# Fitting a minibinder to a helical face of an NYN domain

The surface covered by this binder lay mostly on the helices of an NYN domain-containing protein from Rhodanobacteraceae. Valines, alanines, a leucine and a tryptophan formed a hydrophobic patch there, bordered by polar side chains and by neighboring strands and loops.

Target sequence: MRTAVYVAGFNLFHSLLDGRRGAKWLDLHALASAALRPHNTIRLVRYFTARVKATDDDPGKPTRQDFYIRALRARDVVVHWGTFKERPKRRRLVDPPPPPASRYAEVWHREEKGSDVNLAVHMVNDAWSNAYDCAVVISNDSDLAEACHLVRSLGKVVGIIGSPRRPATELAHCSDFYRRVDLAVVRRCQLPRVLVDAQGRQLACPDSWRLEEGRKE

Starting sequence of the 69-residue minibinder: NDDDDNSPEFQKLKVKLLRRLQKEGIPRPLAKFLIKFLSKKAAKKFYKGIKQGKFKSFDKIVDFLVENQ

Computed backbone of the complex, before any changes:
């Protein structure tokens, strides 16, 4: 089956990669190949993300993202951008001060916008364009269920690659198969430490992402 | 300024959008799917843009949907 892979970048990061050394320099083709059967021929990998911003406690975040995006593009991954918005939001304090002080504080709220729309619409449009026989979604977001139903109604096979936990009921009903990947698989599916990008320039896995030699989890 | 997703005006606009997208060659199920991502404000802007010929490819439609989230 001609297979297209649709990767929800922030969902994948938060479910499998966050806080895990040796996991973040992920080869998406290798991960999909490891999770799928040999009759799935991977023809297209689309990665959906949003541009991150530096923070006071993590000023290097945009640079690490840039390195990874360049590495993905050098390995035949198509990258799509949504938006990452911050806005102030009033939240109830867990331990509020005594009156007359407010029980609420204004805090920054971060919300990724548009990358789920971007994924869903590309996956459905690619199905209508007959770009694949099988779509594989790397996400556990049940909000993708309607897009999966539409793709299946076109006679396409839909698979999910996700965490070891069972998918949400809507994802289970909207897909033909579910494949589990764990941290051990993710750690075996890493890009080479050093790559050459599309411009012939050398780039390397960020030091903070590397698993130190001989170190155990 | 008008965020009522169930307003009669918005429902009428969705019907106009659905018919127009089908005239542009977009299958009805896909056109219905695209319309779900539109606020009332974005839908008005989208309809105006389609009538003016601003969206010459599906990729332009996707860019609009992403930008107007």

Helix 2 of the binder lay across target V117, V121 and V124 and reached target W128 and E146, while helix 4 of the binder ran past target N118, H122 and N125. All structures and binding effects here were computed, so experiments might show something different. Each mutant was compared with the parent sequence, meaning the best design up to that point.

## The rim and center of the patch

The first mutant, P29->G, replaced a helix 2 proline that rested against target W128. The edit was predicted to improve binding and entered the parent sequence. Glycine only grazed W128, but elsewhere binder V66 met target G82, and binder E67 formed a backbone hydrogen bond with target K85. Removing the rigid ring may have let the binder settle differently.

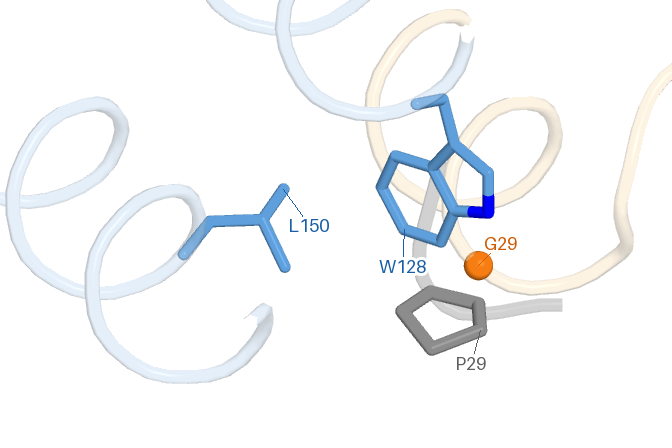
P29->G near target W128 and L150, with the old side chain in gray, the new residue in orange and target residues in blue. The close-ups each come from a single predicted structure, whose polar contacts are dashed; the description keeps to bonds found in a majority of the models.

L30->Q put an amide in place of a leucine that touched target N125 and W128. It was predicted to weaken binding greatly and was set aside. The mutant could not be placed reliably on the target. A likely reason was that a polar group paid a high price for leaving water beside the tryptophan ring.

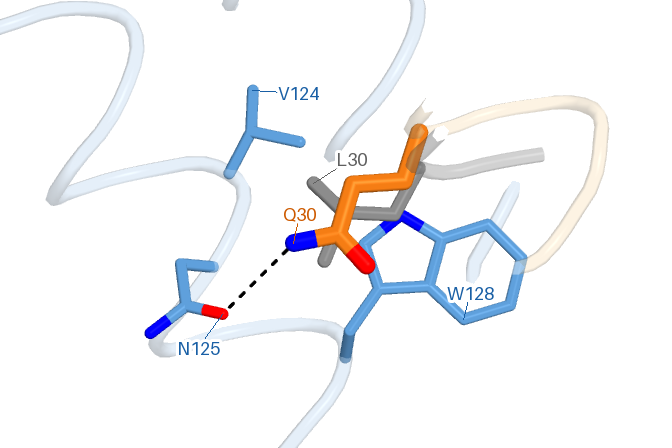
L30->Q beside target V124, N125 and W128.

In helix 4, L65->P changed a leucine that only brushed target V117 and V121. This edit was expected to hurt badly and was not kept. No dependable bound structure emerged. Proline lacks the backbone NH needed for helical hydrogen bonding, so it probably distorted the helix besides removing the leucine side chain.

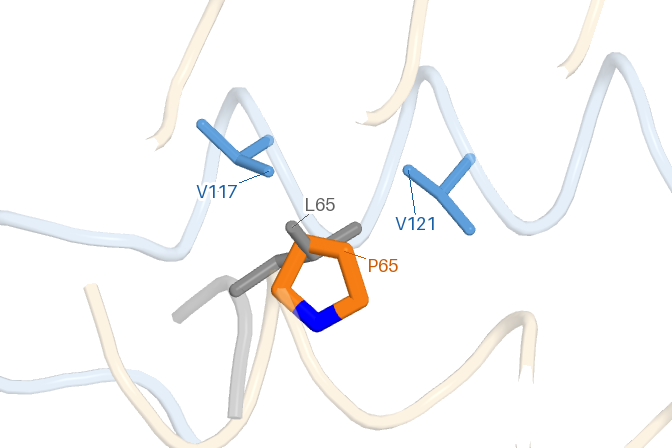
L65->P with target V117 and V121.

## The aromatic face of helix 2 and its neighbors

F37->W enlarged a binder ring that lay on target V117 and V121. The edit was predicted to be beneficial, and the mutant became the parent sequence. Tryptophan kept the contact with V117, left V121, and reached target D116 and A120. Its broader ring may have covered this end of the patch more fully.

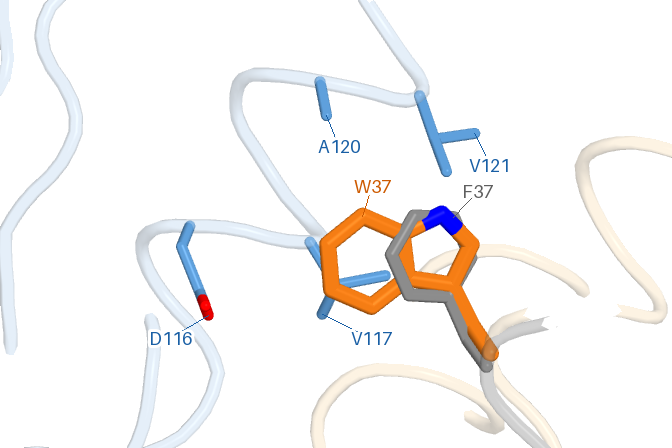
F37->W among target D116, V117, A120 and V121.

The next mutant was R20->E/F33->L/W37->F. Binder R20 had no lasting target contact, F33 nestled among target A120, V121, V124, E146, A147 and L150, and W37 covered target D116, V117 and A120. The combination was predicted to impair binding, leaving the parent sequence unchanged. Leucine 33 retained only target V121, V124 and L150, while the restored F37 met target V117, A120 and V121. Binder L30 traded target W128 for V124, and binder V62 lost target H122. The shorter reach at position 33 plausibly contributed, although its effect was not isolated.

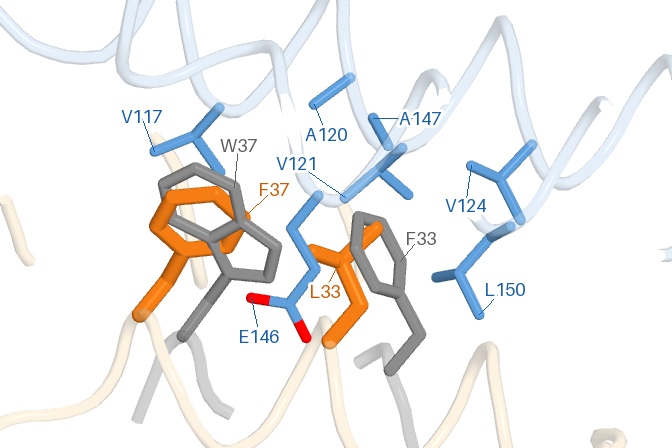
F33->L/W37->F against target V117, A120, V121, V124, E146, A147 and L150.

F33->I altered the same ring, lodged between two target helices, with no accompanying edit. It was predicted to be strongly deleterious and was dropped. Isoleucine held target A120, V121, E146 and A147 but missed V124 and L150. Binder L30 shifted from target N125 to V124, binder V62 lost target H122, and binder Q69 gained target K113. A smaller, branched side chain apparently could not span the hollow as the flat ring had.

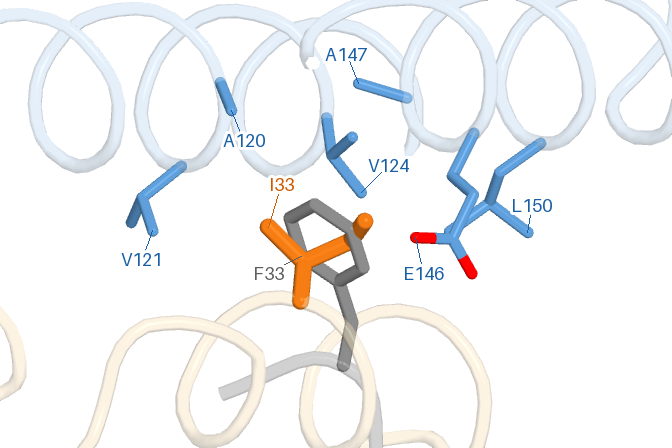
F33->I with target A120, V121, V124, E146, A147 and L150.

L30->V/F58->W/V66->L involved both of the binder's contact helices. L30 had touched target N125 and W128, F58 target V121 and N125, and V66 target G82, G114 and N118. Together the edits were predicted to weaken binding severely, and none was retained. The complex could not be modelled with confidence. All three positions stayed hydrophobic, which suggested a problem of shape without revealing which edit caused it.

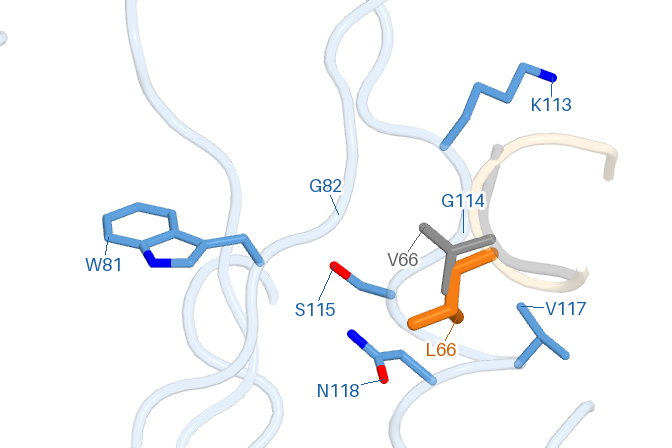
V66->L, overlaid on the pose of the parent sequence, near target W81, G82, G114, V117 and N118.

In E24->L/L34->I/W37->F, the helix 1 glutamate had made no persistent target contact, L34 had touched target V121, and W37 had lain over target D116, V117 and A120. This mutant was predicted to strengthen binding, and all three edits passed into the parent sequence. Binder L24 stayed clear of the target, I34 only skimmed target V121, and F37 returned to target V117 and V121, while binder L30 gained target V124. These contacts did not readily explain the gain. Altered packing within the binder was one possibility, but no single edit could be credited.

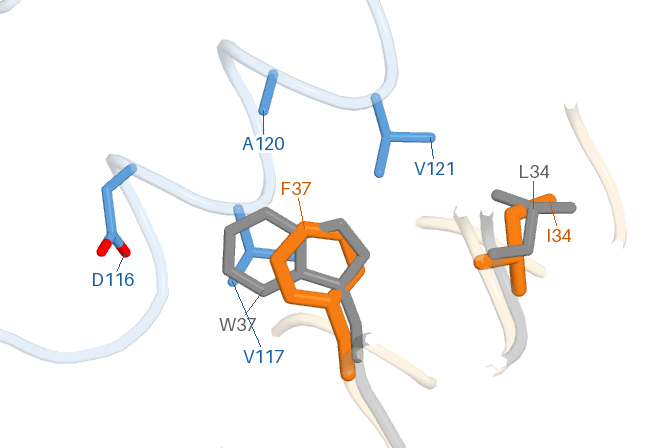
L34->I/W37->F near target D116, V117, A120 and V121.

## Around the target's valines and tryptophan

By now binder L65 sat against target V117 and V121, and L65->Y replaced it with an aromatic residue. The edit was predicted to be very harmful and was discarded. No trustworthy binding arrangement was found, perhaps because the long, rigid phenol did not fit where leucine had.

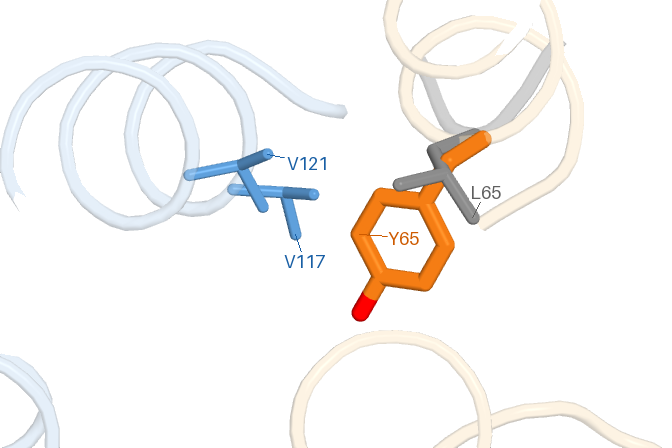
L65->Y, superimposed on the pose of the parent sequence, beside target V117 and V121.

G29->Y placed a large ring where the binder's glycine had scarcely reached target W128. It was expected to hurt greatly, so glycine stayed. Tyrosine contacted target W128 and L154, and binder V62 gained target N118, so added contacts were no guide to the outcome. Since glycine had outranked both proline and tyrosine, bulk here may have kept helix 2 from seating well.

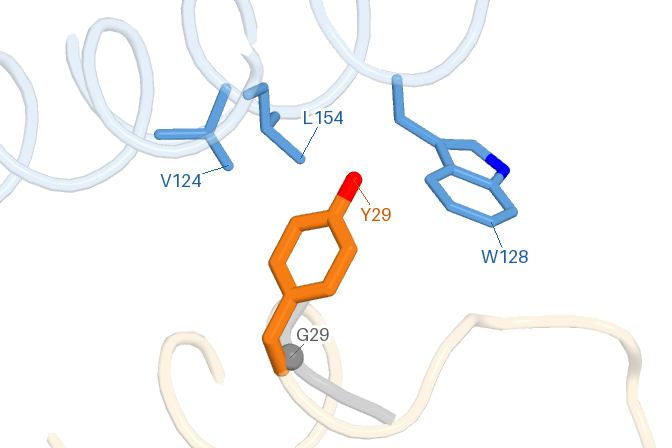
G29->Y with target V124, W128 and L154.

F33->W enlarged the binder ring surrounded by target A120, V121, V124, E146, A147 and L150. Predicted to impair binding sharply, it was not carried forward. The mutant's position on the target was uncertain. Taken with the isoleucine result, this suggested a hollow closely matched to phenylalanine, with little room for a second ring.

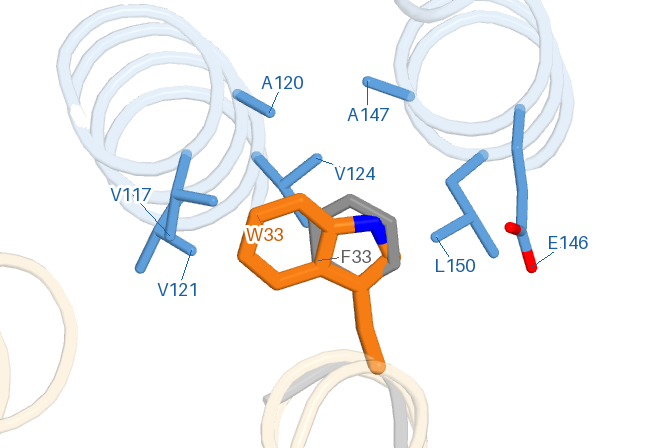
F33->W, laid onto the pose of the parent sequence, among target A120, V121, V124, E146, A147 and L150.

L30->V/F33->T/F37->V shortened three side chains along helix 2. L30 had touched target V124, N125 and W128, F33 had filled the hollow between the target helices, and F37 had covered target V117 and V121. The set was predicted to be highly deleterious and was rejected. It yielded no reliable complex. Short, beta-branched residues bury less surface and favor helices less, and either property could have mattered.

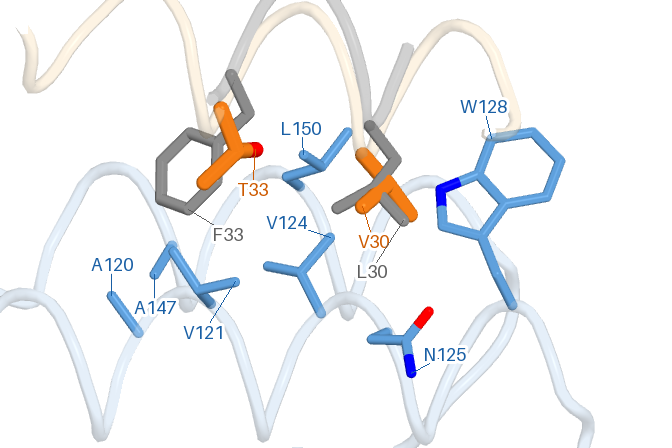
L30->V/F33->T facing target A120, V121, V124, N125, W128, A147 and L150.

F37->Q exchanged the binder ring on target V117 and V121 for a polar side chain. The edit was predicted to be roughly neutral, and the parent sequence kept phenylalanine. Glutamine touched only V117. Position 37 probably lay near enough to solvent to accommodate an amide, even though tryptophan had found extra surface to cover there.

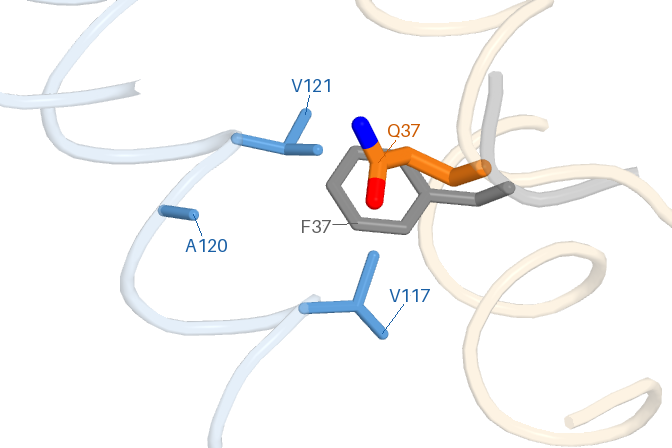
F37->Q beside target V117, A120 and V121.

## The helix 4 side of the interface

L65->M substituted an unbranched hydrophobic chain for the leucine on target V117 and V121. It was predicted to weaken binding greatly, and leucine remained. Methionine touched the same two valines, so the contacts did not account for the loss. Its greater flexibility or different shape may have made for a looser fit.

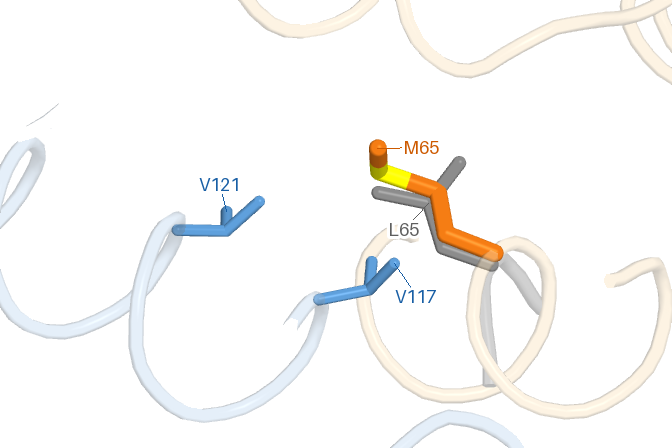
L65->M against target V117 and V121.

F37->Y/F58->M/D59->M changed two binder rings and an aspartate. F37 had rested on target V117 and V121, F58 on target V121 and N125, and D59 had no consistent partner on the target. The mutant was expected to hurt binding severely and went no further. Its bound structure could not be assigned with confidence. Loss of the ring at 58 or the charge at 59 might have mattered, as might the new hydroxyl at 37.

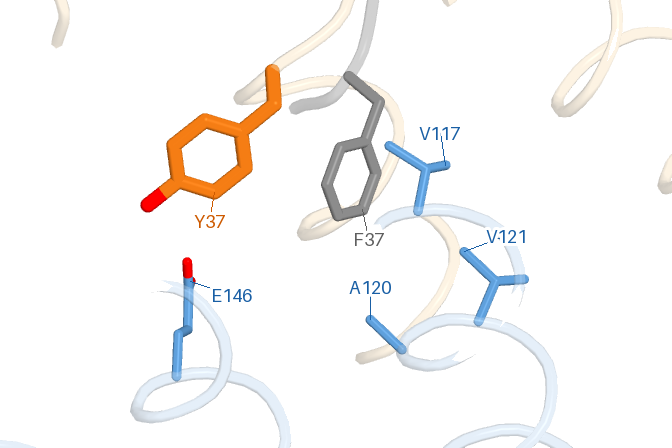
F37->Y, overlaid on the pose of the parent sequence, with target V117, A120, V121 and E146.

D59->S changed only that aspartate, which made no stable contact with the target. The edit was predicted to be very harmful and was not adopted. Serine made no such contact either, leaving the result unexplained by the interface. Aspartate near the start of a helix often stabilizes it, so the cost may have arisen within the binder.

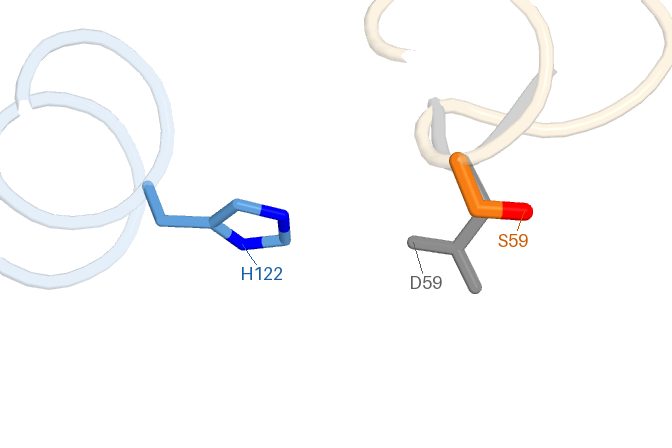
D59->S near target H122.

## The interface as a whole

The best design overall differed from the start by E24->L/P29->G/L34->I, with position 37 back at phenylalanine. It was predicted to bind far better than the starting design, and its interface was modelled with confidence.

Final sequence: NDDDDNSPEFQKLKVKLLRRLQKLGIPRGLAKFIIKFLSKKAAKKFYKGIKQGKFKSFDKIVDFLVENQ

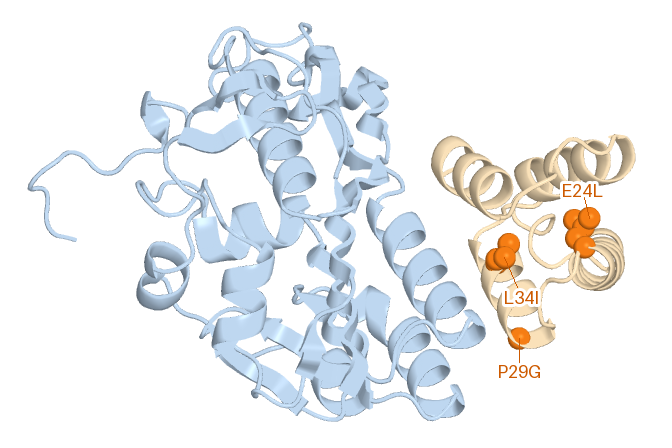
The whole final complex, with the target in pale blue, the binder in pale orange and side chains that differ from the start as orange spheres.

The predictions favored a binder that met this patch with closely fitted hydrophobic side chains: phenylalanine at 33 between the target helices, leucine at 30 against target V124, N125 and W128, and leucine at 65 on target V117 and V121. They also favored glycine at binder position 29 and aspartate at 59, although neither offered much direct contact. Binder position 37 was more permissive, accepting phenylalanine or glutamine and, in an earlier parent sequence, preferring tryptophan.

Around this core, binder K36 formed a salt bridge with target E146, binder E67 made a backbone hydrogen bond with target K85, and binder P27, F58, V62, V66 and Q69 added packing, though none of these was edited alone. The predictions argued against bulk at binder position 29, a polar amide at 30, a smaller or larger residue at 33, and proline, tyrosine or even methionine at 65.